The target is cytochrome b562 from Methylophaga, or possibly one domain of it. Its binding site is a helical surface where methionine, leucine and phenylalanine side chains lie among polar and charged ones.

Target sequence: MKKFLISALLLSASSVVIAQEYVTPGDMSEEAQTKMFSILTDYNKCMMQGHLKFSHTAESPQKMAEDIMQSCESHLDELKAHLISNGVEKSLVEGMAKTMRSKAARQLMTKTMNNYAAQAAAMANAEKQKEQSANE

Starting minibinder, 72 residues: NPLTEAERQQKIADYVGVAYFEKAGLADNRPDEDVSEADPRAFRSFANFMLGWKRRKMIELGADEEVEAVFG

Predicted complex (target, then binder):
């Protein structure tokens, strides 16, 4: 009884883990998938809302996007750790993180460029109105 | 612990904004040169699962109008 409980139960738990050496994210438990999607949602939220933190310090849209990306990287670190702990192969984990970053960064760059263009147009209109008022 | 109404609305707003952000990323069909270590077809399928997961979360929150607007 005693040796069987110590050895068999512990080894049985270990064998369940070992049987799934190359787990894709789709093969993870529902709980592990929920956590993965929650982390990815937090990452994309961070990237989408980063302009709220950095918009008044930006030297350029490129610099603002870089600062936002750096501020959000901890979410991707958490994603990679979560996937590795669930047996997802390291090169797949790295590839997924790179792809998520690349797609979010493209959207972030588009957003920062559009914000700068709109801001520049608004400033040009305000300056034009000042000139018209000053000439009255 | 049940969500307050304010917490529920904040989660819905977050899911809506993030889903549009993710949809815009999926609409960008440019090749991702950084995916050499992962199967691009597996990632495309994964991105659809990511949006589907958010759709289900919004349904669980009772956000039927928002689901229709985002996923239509």
């Amino acid at each position: 009884m005693k040796k069987f409980l110590i050895s068999a139960l512990l080894l049985s738990a270990s064998s369940v883990v070992i049987a799934q050496e190359y787990v894709t994210p789709g093969d993870m438990s529902e709980e592990a998938q929920t956590k993965m999607f929650s982390i990815l949602t937090d990452y994309n939220k961070c990237m989408m809302q980063g302009h709220l933190k950095f918009s008044h310090t930006a030297e350029s849209p490129q610099k603002m996007a870089e600062d936002i990306m750096q501020s959000c990287e901890s979410h991707l670190d958490e994603l990679k750790a979560h996937l590795i702990s669930n047996g997802v192969e390291k090169s797949l984990v790295e590839g997924m993180a790179k792809t998520m970053r690349s797609k979010a960064a493209r959207q972030l760059m588009t957003k920062t460029m559009n914000n700068y263009a709109a801001q520049a147009a608004a400033m040009a209109n305000a300056e034009k109105q000042k000139e018209q008022s000053a000439n009255e | 612990n049940p969500l307050t109404e304010a917490e529920r609305q904040q989660k819905i707003a977050d899911y809506v904004g993030v889903a549009y952000f993710e949809k815009a990323g999926l609409a960008d069909n440019r090749p991702d040169e950084d995916v050499s270590e992962a199967d691009p077809r597996a990632f495309r399928s994964f991105a659809n699962f990511m949006l589907g997961w958010k759709r289900r979360k919004m349904i669980e929150l009772g956000a039927d109008e928002e689901v229709e607007a985002v996923f239509g």

All structures and binding outcomes here are model predictions, and experiments might show something different. Each mutant is made from and compared with the baseline, the best design so far, and its mutations carry forward only if it ranks higher. Mutations are always in the binder.

## Mutant 1: position 21

What does an added hydroxyl, F21->Y, do in the first helix?

Result: Computed binding drops sharply. F21 lies against the target's N44, M47, M48, A104 and Q107, while the tyrosine mutant cannot be placed reliably. There may be no room for the hydroxyl, or no partner for it.

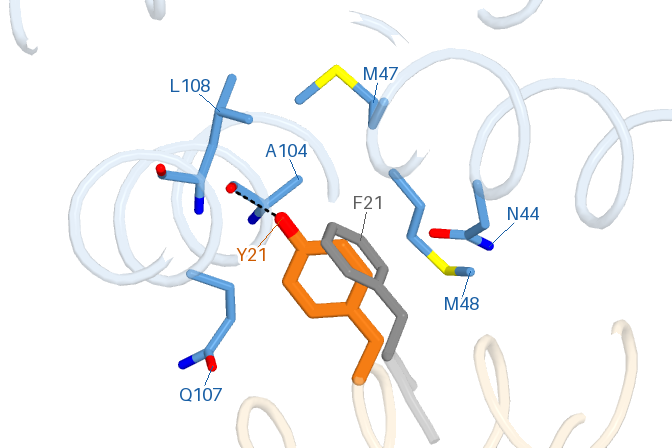
F21->Y, with the old side chain gray, the new one orange, and target residues including N44, M48 and Q107 blue. Throughout, dashed lines are the polar contacts of just the one model drawn; the discussion ignores those that don't recur across predictions.

## Mutant 2: positions 21 and 24

How about F21->Q together with A24->G?

Result: The mutant ranks far lower, and its pose is uncertain. Glutamine gives up the aromatic ring, and glycine may loosen the helix where A24's backbone hydrogen-bonds to target Q107. Either could be responsible.

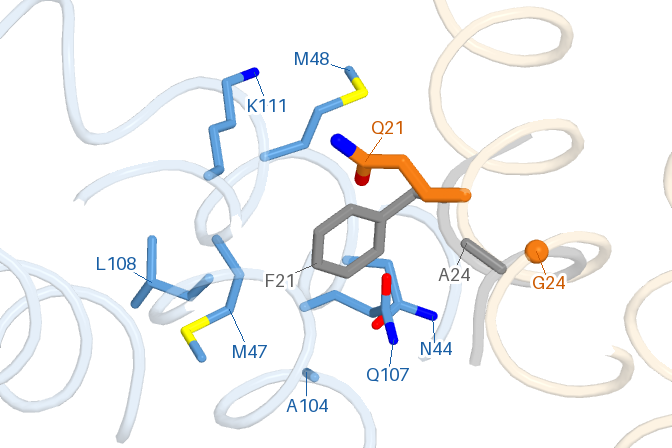
F21->Q and A24->G, laid onto the baseline pose near target N44, M48 and Q107.

## Mutant 3: positions 35 and 54

What if V35->W in the loop accompanies K54->T in the second helix?

Result: Predicted affinity falls steeply. V35 has no steady target contact in the baseline, whereas K54 hydrogen-bonds to target T41. Added bulk or a lost bond might matter, but there is no dependable complex to inspect.

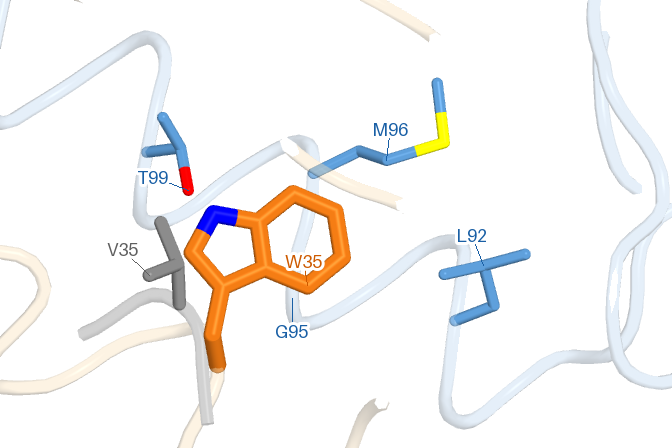
V35->W beside target L92, G95, M96 and T99.

## Mutant 4: position 38

Does a polar amide, A38->N, make a difference?

Result: The ranking is about the same. A38 only grazes target L92 and G95, and asparagine makes no lasting contact, so little seems to depend on this side chain.

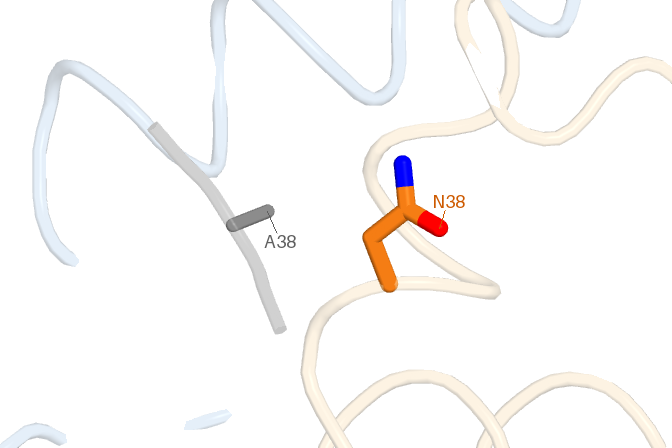
A38->N, with the old binder laid onto the new pose and no target residue close enough to draw.

## Mutant 5: positions 21 and 24

What follows from pairing F21->E with A24->V?

Result: By the model, this mutant is much less likely to bind, and no clear pose emerges. Putting a charge where the ring meets target M47, M48 and A104 is probably costly, though valine's share cannot be separated.

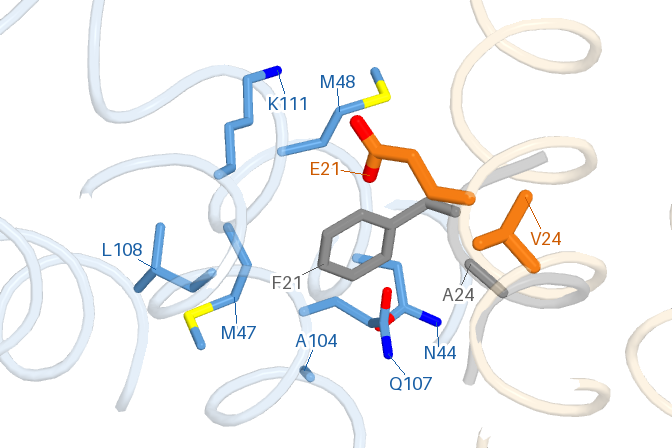
F21->E and A24->V, laid onto the baseline pose near target M47, M48 and Q107.

## Mutant 6: positions 18 and 53

How do two polar replacements, V18->E and W53->Q, fare?

Result: Computed binding goes far down. V18 rests on target T41 and K45, and W53 covers target T34, F37 and S38. The mutant has no trustworthy placement, plausibly because both helices lose nonpolar surface.

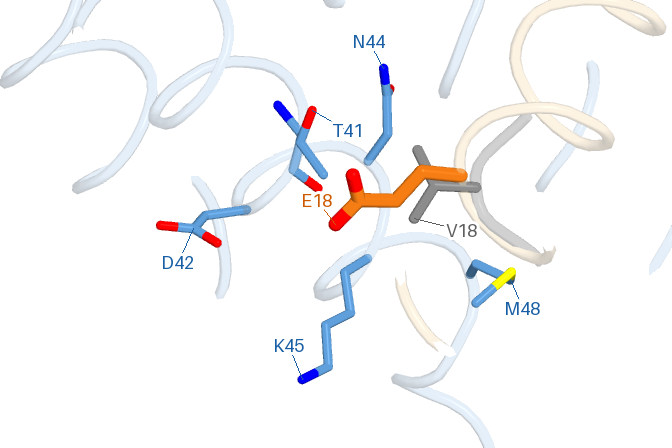
V18->E, laid onto the baseline pose near target T41, D42 and K45.

## Mutant 7: position 54

What happens when K54->R exchanges one positive side chain for another?

Result: The mutant ranks lower. Arginine keeps the hydrogen bond to target T41 and also leans against it. Despite some gains elsewhere, binder Y15 leaves T41, F46 leaves target F37, and D32 loses its salt bridge to target R106. The larger group may disturb the surrounding fit.

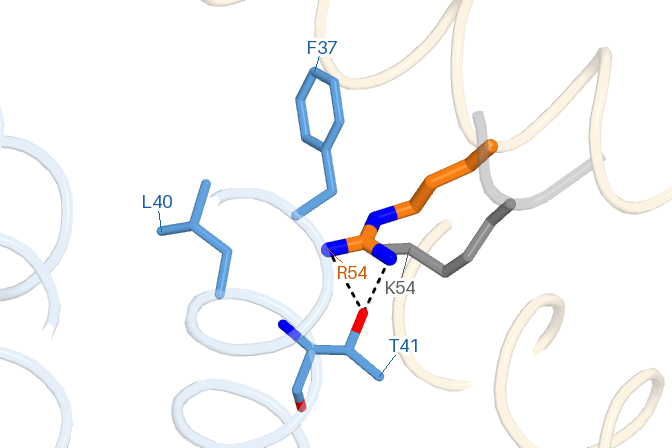
K54->R beside target F37, L40 and T41.

## Mutant 8: position 46

How does the second helix respond to F46->R?

Result: Predicted affinity plunges, and the model cannot settle on a complex. F46 sits among target M36, F37, L40 and M96, a hydrophobic patch that probably offers nothing to compensate a buried charge.

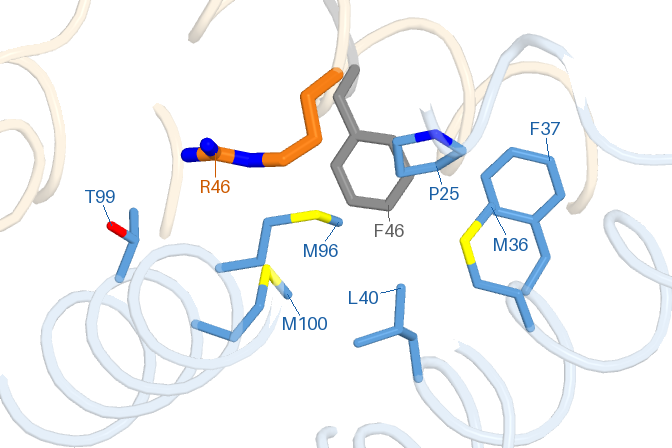
F46->R, laid onto the baseline pose among target M36, F37, L40 and M96.

## Mutant 9: positions 46 and 49

What if F46->V shrinks one hydrophobic side chain while F49->W enlarges another?

Result: The pair ranks far below the baseline, with no reliable pose. Both original rings touch target F37. Valine may underfill the space F46 occupies, or tryptophan may crowd its surroundings.

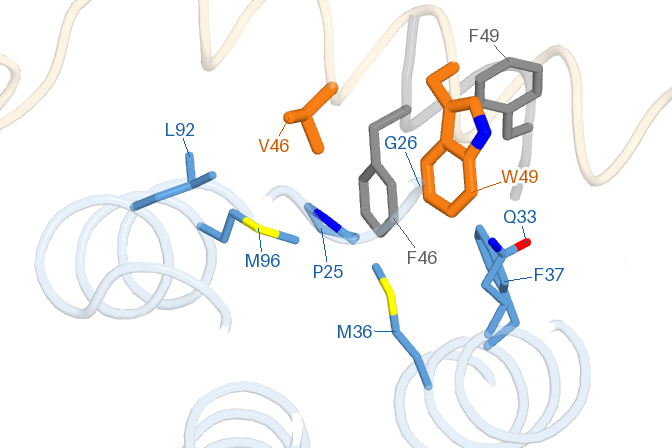
F46->V and F49->W near target M36, F37 and M96.

## Mutant 10: position 18

How much does one extra carbon, V18->L, matter?

Result: Computed binding goes down a long way. Valine fits against target T41 and K45, but leucine leaves the binder's placement unresolved. Since both are nonpolar, size or shape is the likely issue.

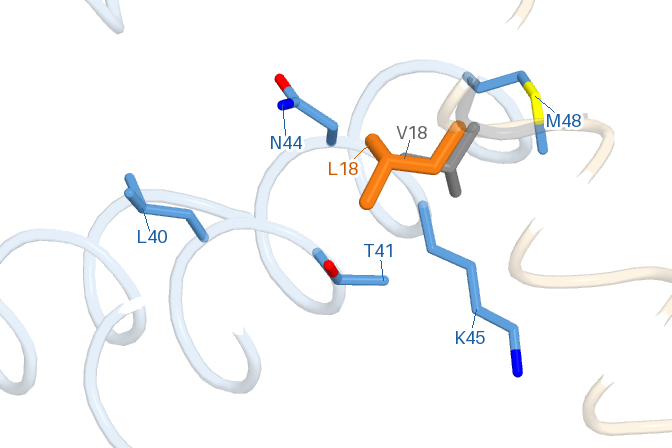
V18->L, laid onto the baseline pose near target T41, N44 and K45.

## Mutant 11: positions 28 and 30

What do D28->E and R30->E do in the loop facing target R106?

Result: Predicted affinity falls. E28 keeps the salt bridge to R106 and adds a hydrogen bond to target Q107. E30 removes a repulsion between like charges, but gives up arginine's packing against R106 and only brushes target K103. That packing may outweigh the repulsion, although neither mutation is tested alone.

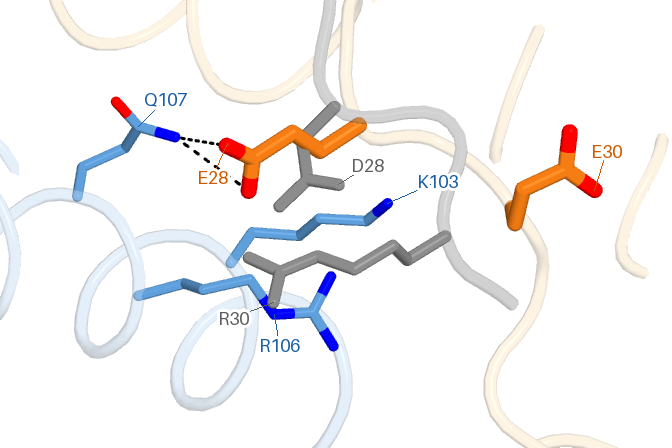
D28->E and R30->E beside target K103, R106 and Q107.

## Mutant 12: position 54

Where does a branched hydrocarbon, K54->I, leave the design?

Result: Computed binding goes up, and this mutant becomes the baseline. Lysine's hydrogen bond to target T41 gives way to isoleucine packing against target F37. The pose shifts, bringing binder Y15 and V18 onto F37 too, and binder D14 onto T41. Enclosing the target's ring in nonpolar groups plausibly repays the lost bond.

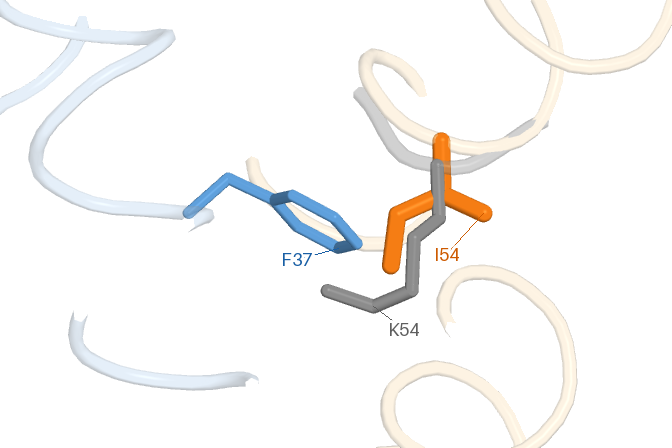
K54->I beside target F37, with the old binder laid onto the new pose.

## Mutant 13: position 42

What comes of adding nonpolar bulk with A42->L?

Result: The model makes this mutant less likely to bind. Leucine, like alanine, only skims target L92, and binder E37 loses its salt bridge to target K98. The extra bulk apparently buys no useful packing.

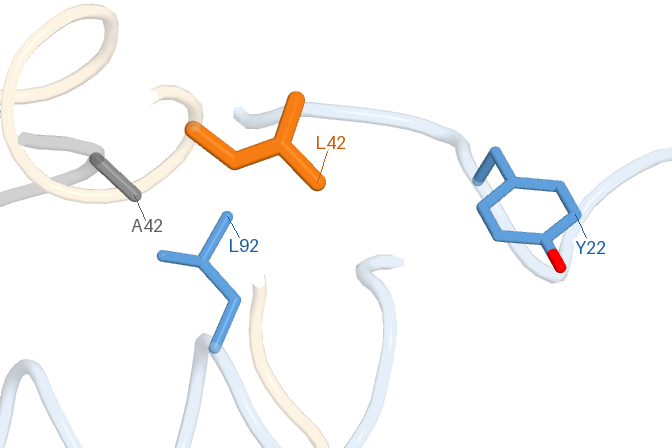
A42->L near target Y22 and L92.

## Mutant 14: positions 40 and 64

How do P40->E in the second helix and D64->Y in the third act together?

Result: Predicted affinity rises greatly, and both mutations join the baseline. P40 has no steady target contact, but E40 forms a salt bridge with target K103, which also gains backbone hydrogen bonds with binder G25 and D28. Neither residue at position 64 engages the target steadily. This points toward E40, perhaps helped by removing proline from a helix, but the two mutations are not separated.

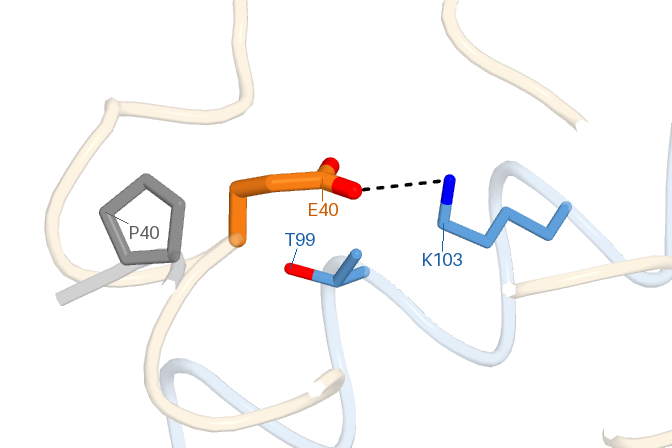
P40->E beside target T99 and K103.

## Mutant 15: position 15

Does trading a ring for a flexible chain, Y15->M, change anything?

Result: Computed binding holds roughly level, so Y15 stays. Methionine meets target F37 as tyrosine does, suggesting that this contact does not require an aromatic side chain.

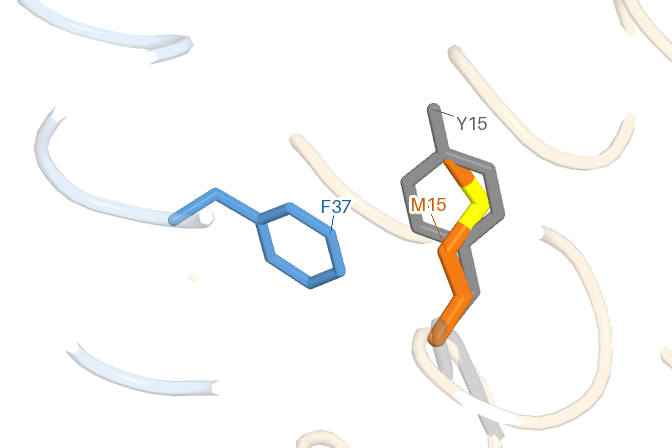
Y15->M beside target F37.

## Mutant 16: positions 32 and 54

What if D32->T comes with a return to lysine, I54->K?

Result: This mutant ranks lower. D32's hydrogen bond to target S102 gives way to glancing contacts. K54 bonds to target T41 again, the pose shifts, and binder Y15 and V18 leave target F37. This reversal of mutant 12 implicates lysine, though threonine may contribute.

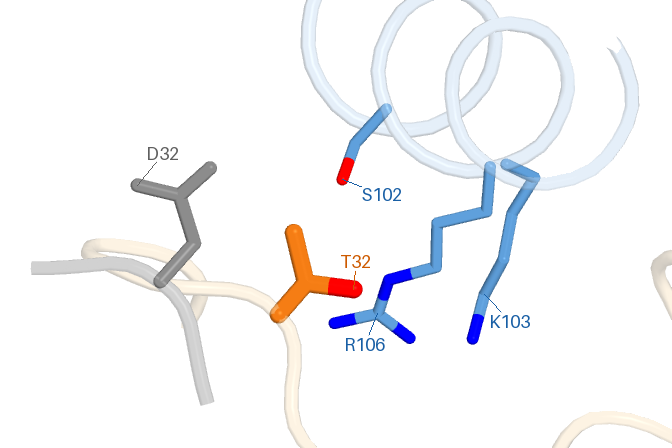
D32->T near target S102, K103 and R106.

## Mutant 17: position 24

What does a larger side chain, A24->I, do on its own?

Result: Predicted affinity is essentially unchanged, and the baseline keeps alanine. Both residues rest against target Q107. This tolerance suggests that losing F21 is the main problem in mutants 2 and 5, although they have different replacements at 24 and an earlier baseline.

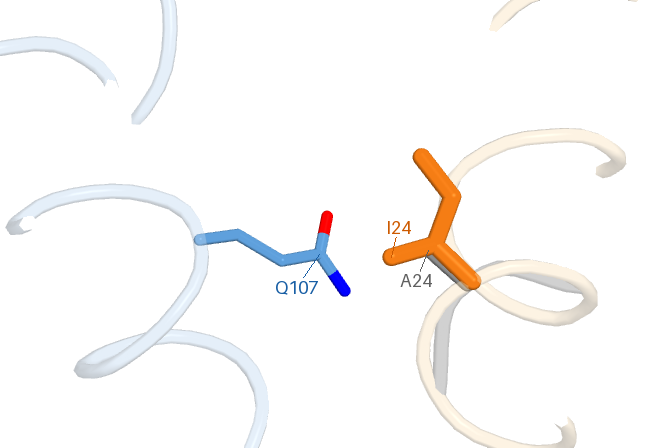
A24->I beside target Q107.

## Mutant 18: positions 15 and 32

How does Y15->H combine with D32->N?

Result: The pair ranks about even with the baseline and is not kept. Histidine still touches target F37, and asparagine preserves the hydrogen bond to target S102. A negative charge at 32 therefore seems dispensable.

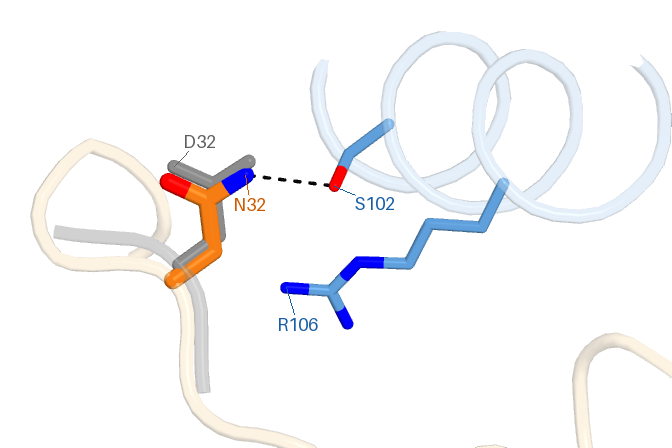
D32->N near target S102 and R106.

## Mutant 19: position 57

What is the effect of reversing a charge with K57->E?

Result: By the model, binding is about as likely as before, and K57 stays. Its salt bridge to target E30 disappears, and glutamate finds no steady partner. The bridge may be worth little because water competes for both charges.

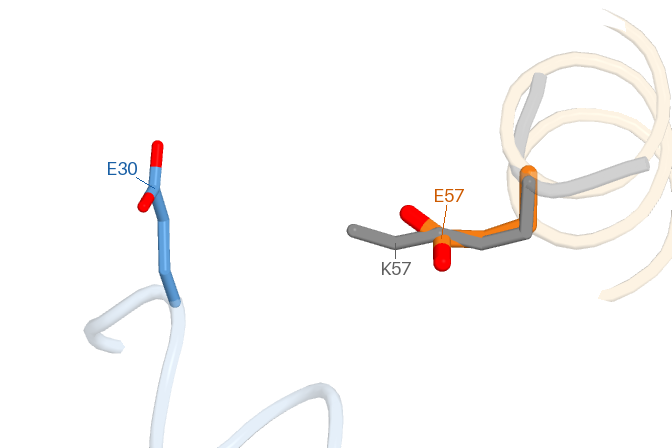
K57->E near target E30.

## What the target wants

The best design overall is mutant 14, which carries K54->I, P40->E and D64->Y and ranks far above the start in predicted binding.

Its sequence: NPLTEAERQQKIADYVGVAYFEKAGLADNRPDEDVSEADERAFRSFANFMLGWIRRKMIELGAYEEVEAVFG

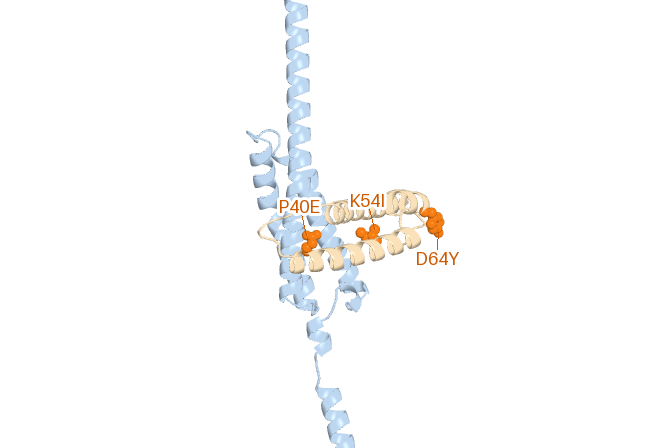
The whole final complex, with the target pale blue, the binder pale orange, and the changed side chains E40, I54 and Y64 as orange spheres.

The predictions favor a closely fitted hydrophobic core. The clearest preferences are phenylalanine at binder position 21, against target Y43, N44, M100, A104 and Q107 in the best design, and a compact valine at 18. Position 46 appears to need a large nonpolar side chain for target M36, L40, M96 and M100. Isoleucine is favored over lysine at 54, where it joins binder Y15, V18, M50 and W53 around target F37.

Beside that core, the favored design sets acidic groups against the target's basic ones, with binder E40 meeting K103 and D28 meeting R106, and it retains R30 alongside. Binder positions 15, 24, 38 and 57 tolerate some change, as does 32 when asparagine keeps its hydrogen bond.

The predictions argue against polar or charged replacements for the core phenylalanines, even one added hydroxyl at 21, against extra bulk at 18 or 42, and against long positive side chains at 54.